Researcher: The target is diadenosine tetraphosphate hydrolase from Moritella: MTQFLLHPQLVADTTLVGEFPLCQVLLTNDGNFPWLILVPKINGITEFHELTDEQQAQFLIESNAVSRLLKDGLYADKINIAALGNMVPQLHIHHVARFKEDACWPKPIWGQLPPISRTPEQAAQLITIISTTLKAGFISR

The starting nanobody, numbered sequentially along its chain, is: EVQLVESGGGLVQAGGSLRLSCVASGITLSHSITAWYRQPPGNERDWVATIMGERTFYADSVKGRFTVSRDNAKNTLYLQMNSLEPEDTATYYCWDLRRPIWGQGTLVTVSS

Here is the predicted structure of the unmutated complex.
Amino acid sequence: MTQFLLHPQLVADTTLVGEFPLCQVLLTNDGNFPWLILVPKINGITEFHELTDEQQAQFLIESNAVSRLLKDGLYADKINIAALGNMVPQLHIHHVARFKEDACWPKPIWGQLPPISRTPEQAAQLITIISTTLKAGFISR
Amino acid sequence: EVQLVESGGGLVQAGGSLRLSCVASGITLSHSITAWYRQPPGNERDWVATIMGERTFYADSVKGRFTVSRDNAKNTLYLQMNSLEPEDTATYYCWDLRRPIWGQGTLVTVSS
């Protein structure tokens, strides 16, 4: 069994929250937004259509769980979902909580703000909130 | 527009108490995750306490001495600081998940 390898840039930009059966769940280090990334644990996949039908169905289950966390658990007004693979080709799907009050509303967040660092304590706390809210099929790290 | 305005800082002797306030406008604190941070002189900003709904969380360095609370009617976040130590000297900032910007803060100086 080949071990799944997360792309080095994703490792550098994120903190692992935990995993579902299909995806790792990553928290971005940019503190401007509650911004999670789902990465299917399949080496060599670069586009969503390369997943099998069963994997795509499983992805929606996991993506919906994350979306409910952001919407209901973190009080988001909207969820933005995007797969932007031009720099990091490994398939990864952004899930961003958006607030009418956030710094970029109503624009997409990419290219808008310099990142704000989270302290380790701030990251750990947000990860705890996320992992305790994501229950079914989720294994916290 | 979203504003978070901190107040209540000042000079206090070690062992004393202060209550900080953070008045919010443009957001509703009861439907958010709100926190206190502090920046000691010449140092990085550190997390102090968080309130999320009815749950509260504290940094180890302030547990048992500080209490975070919220008055929903006034849309105001509070930090009750007891048994203050010189190491608590810092500018204190409130922060909210919906709009994570930093205001001016309120200076707390604890003299020995």

Modeller: Every structure and outcome here is a computed prediction about the interface, with no laboratory measurement behind it.

Researcher: What does S32H+I33T in the nanobody's CDR1 do?

Modeller: Predicted binding is improved, making this mutant the running best. Position 32 still grazes target Tyr75, and the smaller, more polar Thr33 still rests against target Leu74. Nanobody Tyr37 gains a hydrogen bond to target Gln125, while some packing elsewhere is lost. Neither substitution can be credited alone.

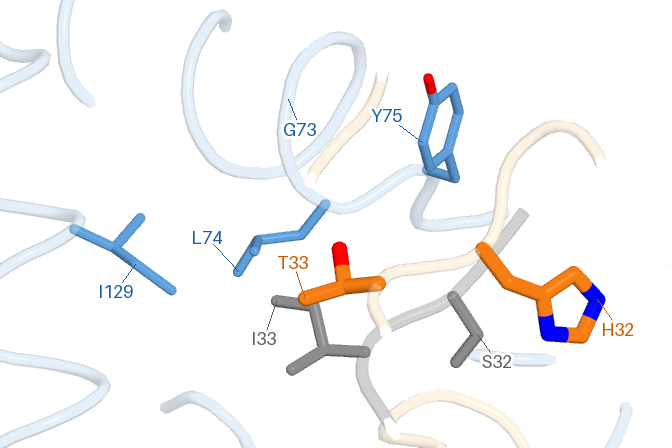
S32H+I33T is shown with old side chains in gray, new ones in orange, and target Gly73, Leu74, Tyr75 and Ile129 in blue. These views use one predicted model apiece and draw its polar contacts as dashes; the discussion ignores those that don't recur across predictions.

Researcher: And M52T in CDR2?

Modeller: It is predicted to improve binding and is carried forward. Methionine lies against target Gly73, Leu74 and Ile129, whereas threonine only brushes Gly73 and Tyr75. Nanobody His32 now meets target Tyr75 and Phe99, so the shorter side chain may let CDR1 settle closer.

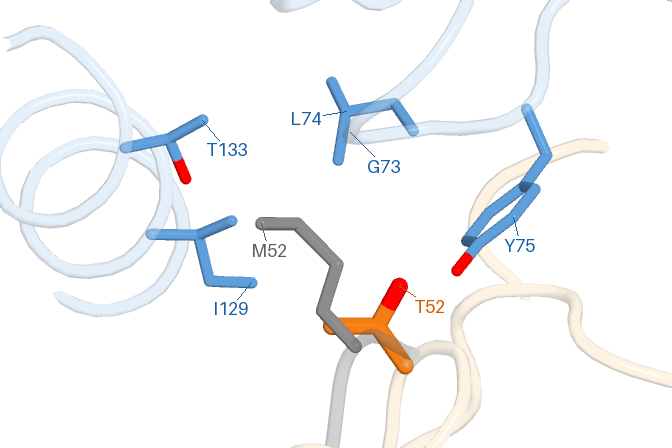
M52T appears with target Gly73, Leu74, Tyr75, Ile129 and Thr133.

Researcher: How does H31K in CDR1 fare?

Modeller: Predicted binding is weaker. Histidine packs against target Tyr75, which lysine hardly reaches, and nanobody His32 loses its packing too. A flexible, charged chain may suit this aromatic neighbour poorly.

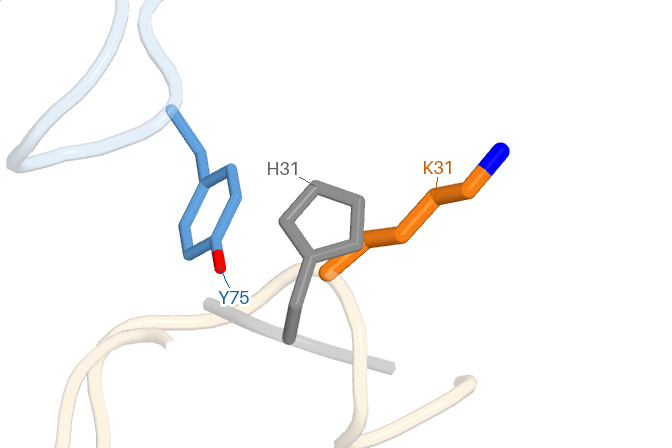
H31K is drawn beside target Tyr75.

Researcher: What about G53Y in CDR2?

Modeller: Predicted binding is greatly reduced. Glycine lightly touches target Tyr75, but the mutant has no reliable placement from which to read contacts. The loop may need glycine's small size or backbone freedom.

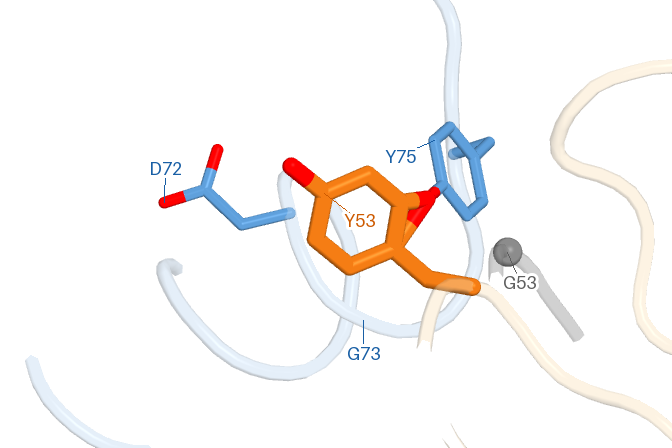
G53Y is shown with target Asp72, Gly73 and Tyr75.

Researcher: What happens with R98K in CDR3?

Modeller: This is expected to be a weaker binder. Lysine keeps arginine's packing against target Phe99 and Glu101 and its salt bridge to Glu101, so the contacts don't explain the drop.

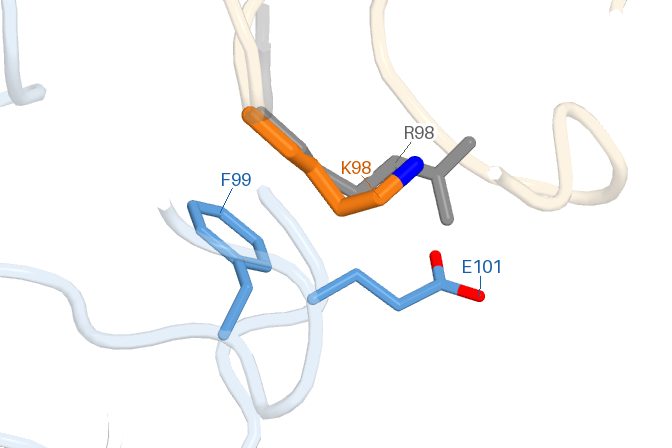
R98K appears beside target Phe99 and Glu101.

Researcher: And next door, R99K?

Modeller: It is predicted to impair binding. Lysine still touches target Glu101 but loses arginine's hydrogen bond to that backbone and its contact with target Asp102. Arginine's longer reach and broader tip may fit better here.

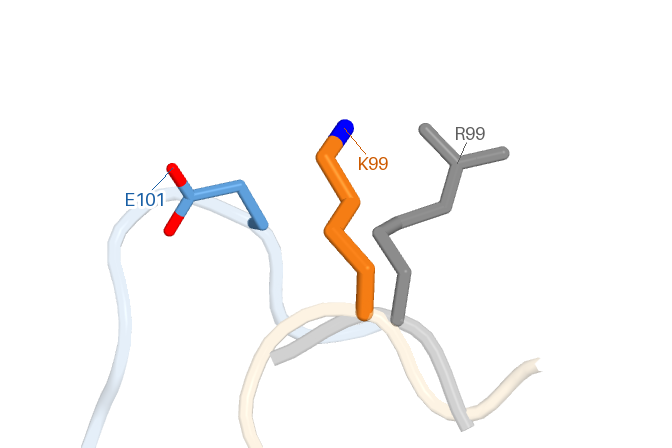
R99K is shown near target Glu101, with the old binder laid onto the new pose.

Researcher: What does H32F+R98L do across CDR1 and CDR3?

Modeller: Predicted binding is far weaker, with no dependable pose. In the running best, His32 contacts target Tyr75 and Phe99, and Arg98 pairs with target Glu101. Leucine cannot form that salt bridge, a plausible cost, though phenylalanine's share is unknown.

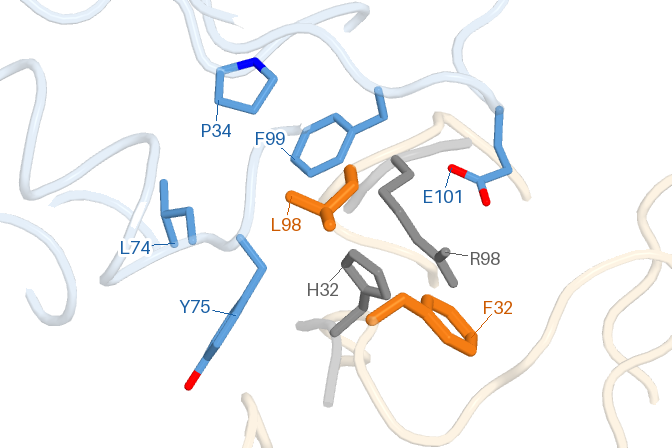
H32F+R98L is laid onto the earlier pose beside target Pro34, Leu74, Tyr75, Phe99 and Glu101.

Researcher: How about P100K in CDR3?

Modeller: Predicted binding is much stronger, and this becomes the running best. Proline simply rests against target Asn32, whereas lysine hydrogen-bonds to its backbone. Proline has no hydrogen bond donor and constrains the loop, so replacing it may allow a better seating. Nanobody Thr33, Tyr37 and Trp47 gain packing with target Leu74, Glu121 and Thr128 respectively, while nanobody Ile27 and His32 lose theirs.

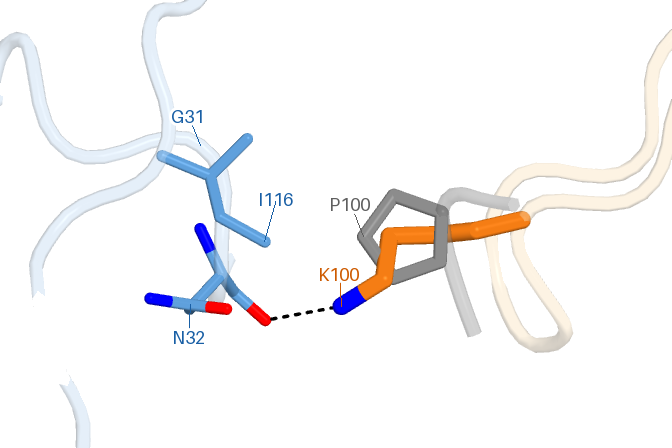
P100K is drawn with target Gly31, Asn32 and Ile116.

Researcher: What comes of T33K+L97A, in CDR1 and CDR3?

Modeller: The mutant is expected to be a far weaker binder, and its position on the target is uncertain. Both original residues contact target Leu74, and nanobody Leu97 also reaches target Leu126. Adding charge and removing hydrophobic bulk could each harm this nonpolar patch.

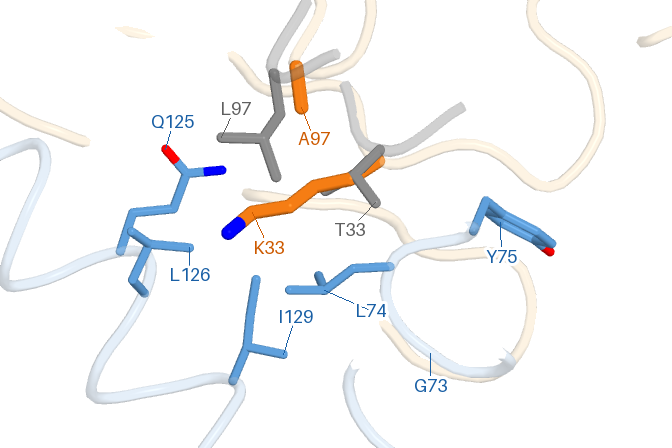
T33K+L97A is laid onto the earlier pose, with target residues including Leu74 and Leu126.

Researcher: And H32L+R98K in those same loops?

Modeller: Predicted binding is sharply reduced. Leucine skims target Tyr75 just as histidine does. In this running best, Arg98 bridges target Asp77 and Glu101 and hydrogen-bonds to the Tyr75 backbone; of these, lysine keeps only the Glu101 bridge. That loss probably contributes, although H32L may too.

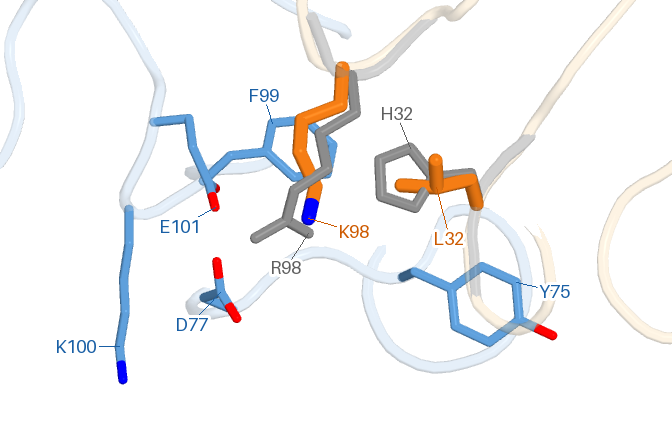
H32L+R98K appears with target Tyr75, Asp77, Phe99, Lys100 and Glu101.

Researcher: What does H31L in CDR1 give?

Modeller: Predicted binding is essentially unchanged, so His31 stays. Either side chain only grazes target Tyr75, suggesting little rests on that contact now. Nanobody Leu97 loses its packing with target Leu74 at no evident cost.

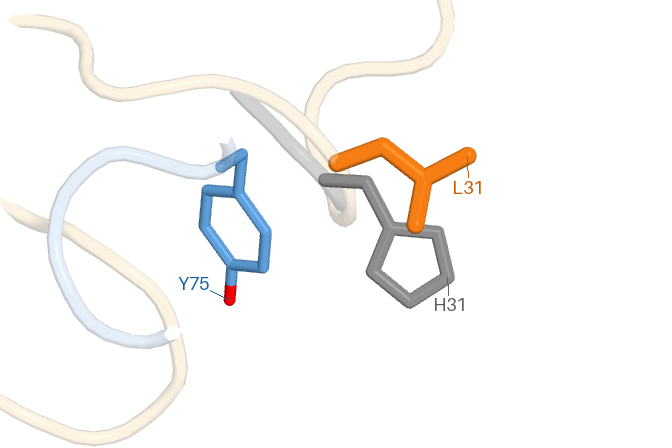
H31L is shown beside target Tyr75.

Researcher: How does R98H in CDR3 compare?

Modeller: Predicted binding is reduced. Histidine lies against target Tyr75 and Phe99 and hydrogen-bonds to the Leu74 backbone, but the salt bridges to Asp77 and Glu101 disappear. A shorter, mostly neutral ring probably cannot satisfy these acidic residues.

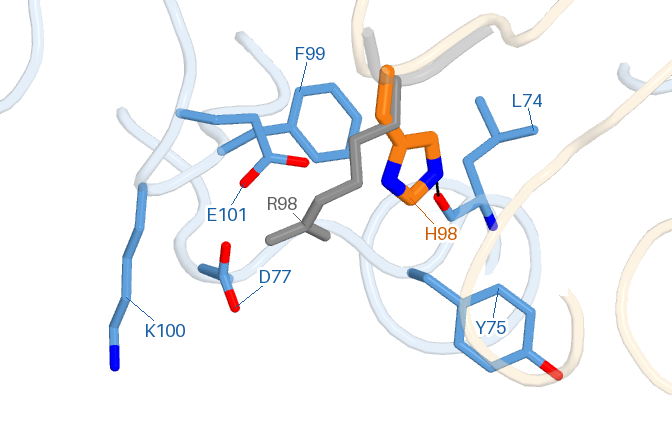
R98H is drawn with target Leu74, Tyr75, Asp77, Phe99, Lys100 and Glu101.

Researcher: And L97P, just before it?

Modeller: It is predicted to impair binding severely, leaving no trustworthy pose. Leucine fits against target Leu74 and Leu126. Proline may both forfeit that hydrophobic reach and distort CDR3.

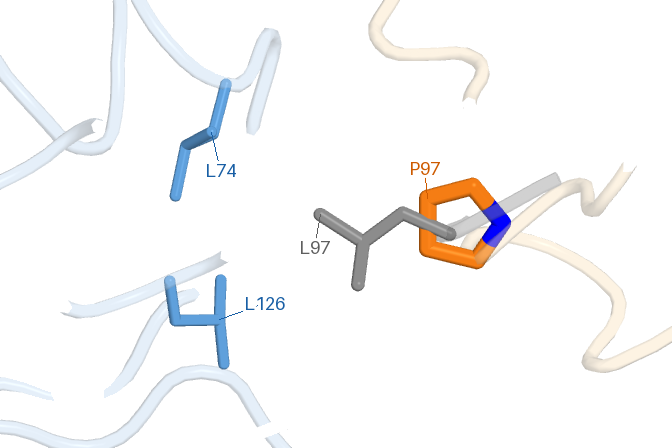
L97P is laid onto the earlier pose near target Leu74 and Leu126.

Researcher: What about W95N at the base of CDR3?

Modeller: A weaker binder is expected. Tryptophan only brushes target Gln122 and Gln125, and asparagine makes no consistent contact. Nanobody Thr33 and Tyr37 lose packing with target Leu74 and Gln122 respectively, so the large ring may support its neighbours.

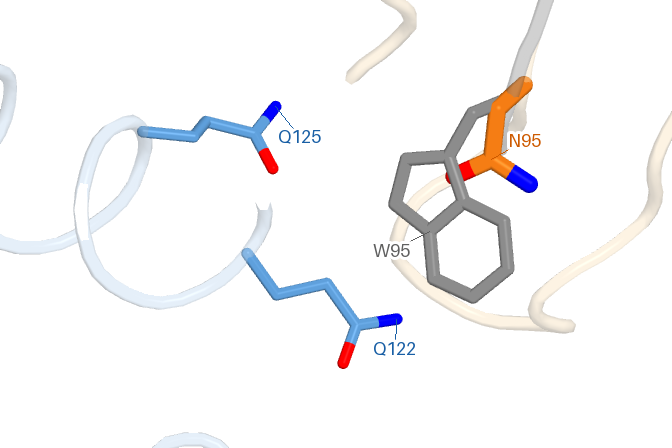
W95N appears with target Gln122 and Gln125.

Researcher: What does F57Y+R98S do, in CDR2 and CDR3?

Modeller: Predicted binding is weaker. Tyrosine retains phenylalanine's packing along target Thr128, Ile129 and Thr132 and adds a hydrogen bond to Thr133, but nanobody Arg55 loses its own bond there. Serine touches target Phe99 without arginine's salt bridges or backbone hydrogen bond. That is a likely cost, but the effect of F57Y alone is unknown.

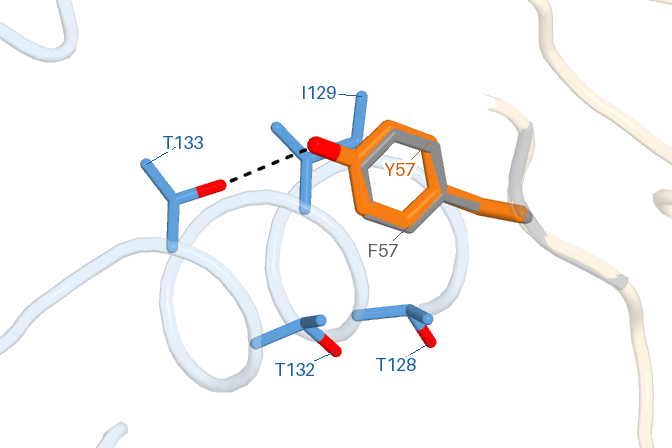
F57Y is shown with target Thr128, Ile129, Thr132 and Thr133.

Researcher: And G53D in CDR2?

Modeller: The substitution is predicted to impair binding. Aspartate keeps the backbone hydrogen bond that glycine now makes to target Tyr75 and adds packing there, but nanobody Thr52 loses its bond to the target Gly73 backbone. As with tyrosine, a side chain here may disturb the loop.

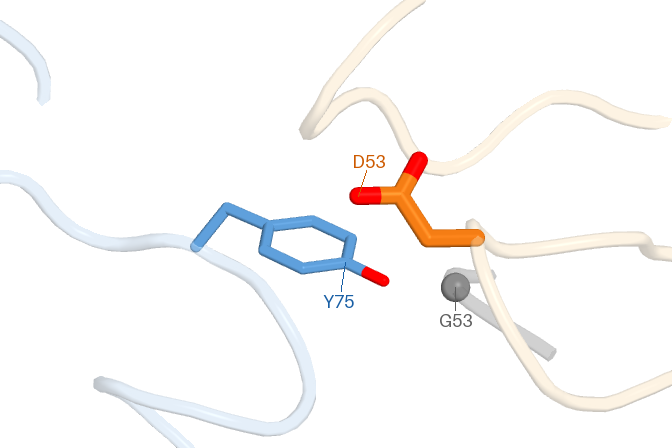
G53D is drawn beside target Tyr75.

Researcher: Which design is best overall?

Modeller: S32H+I33T+M52T+P100K has a confidently modelled interface and much stronger predicted binding than the start. Its sequence is: EVQLVESGGGLVQAGGSLRLSCVASGITLSHHTTAWYRQPPGNERDWVATITGERTFYADSVKGRFTVSRDNAKNTLYLQMNSLEPEDTATYYCWDLRRKIWGQGTLVTVSS

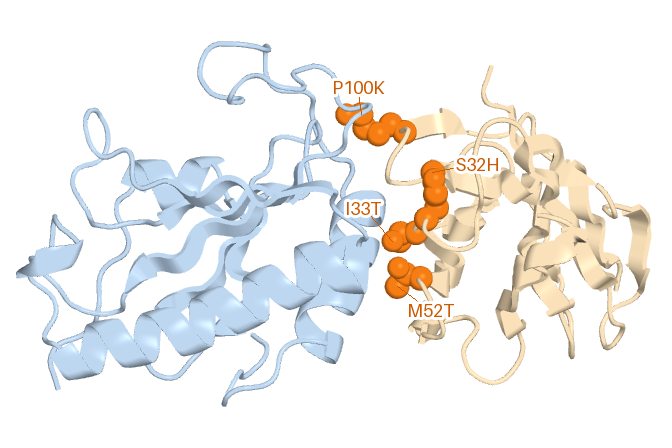
The whole final complex shows the target in pale blue, the nanobody in pale orange, and the substituted side chains as orange spheres.

Researcher: What does this target want from a binder?

Modeller: In CDR3, the predictions favor a hydrophobic Leu97 against target Leu74 and Leu126, beside an Arg98 that spans target Asp77 and Glu101. Positive charge alone seems insufficient, since lysine falls short of arginine at both 98 and 99. At binder position 100, they strongly favor lysine over proline, with a hydrogen bond to the target Asn32 backbone.

In CDR2, they favor a compact Thr52 and Gly53, hydrogen-bonded to target Gly73 and Tyr75. Nanobody Thr33 meets target Leu74, while the binder's aromatic Tyr37, Trp47 and Phe57 cover the target helix from Glu121 to Thr132, though none of these is varied alone. Keeping nanobody Trp95 is also favored despite its slight contact.

The predictions argue against tyrosine or aspartate at binder position 53, proline at 97 and lysine at 31, and every mutant that gives up Arg98 is expected to bind more weakly.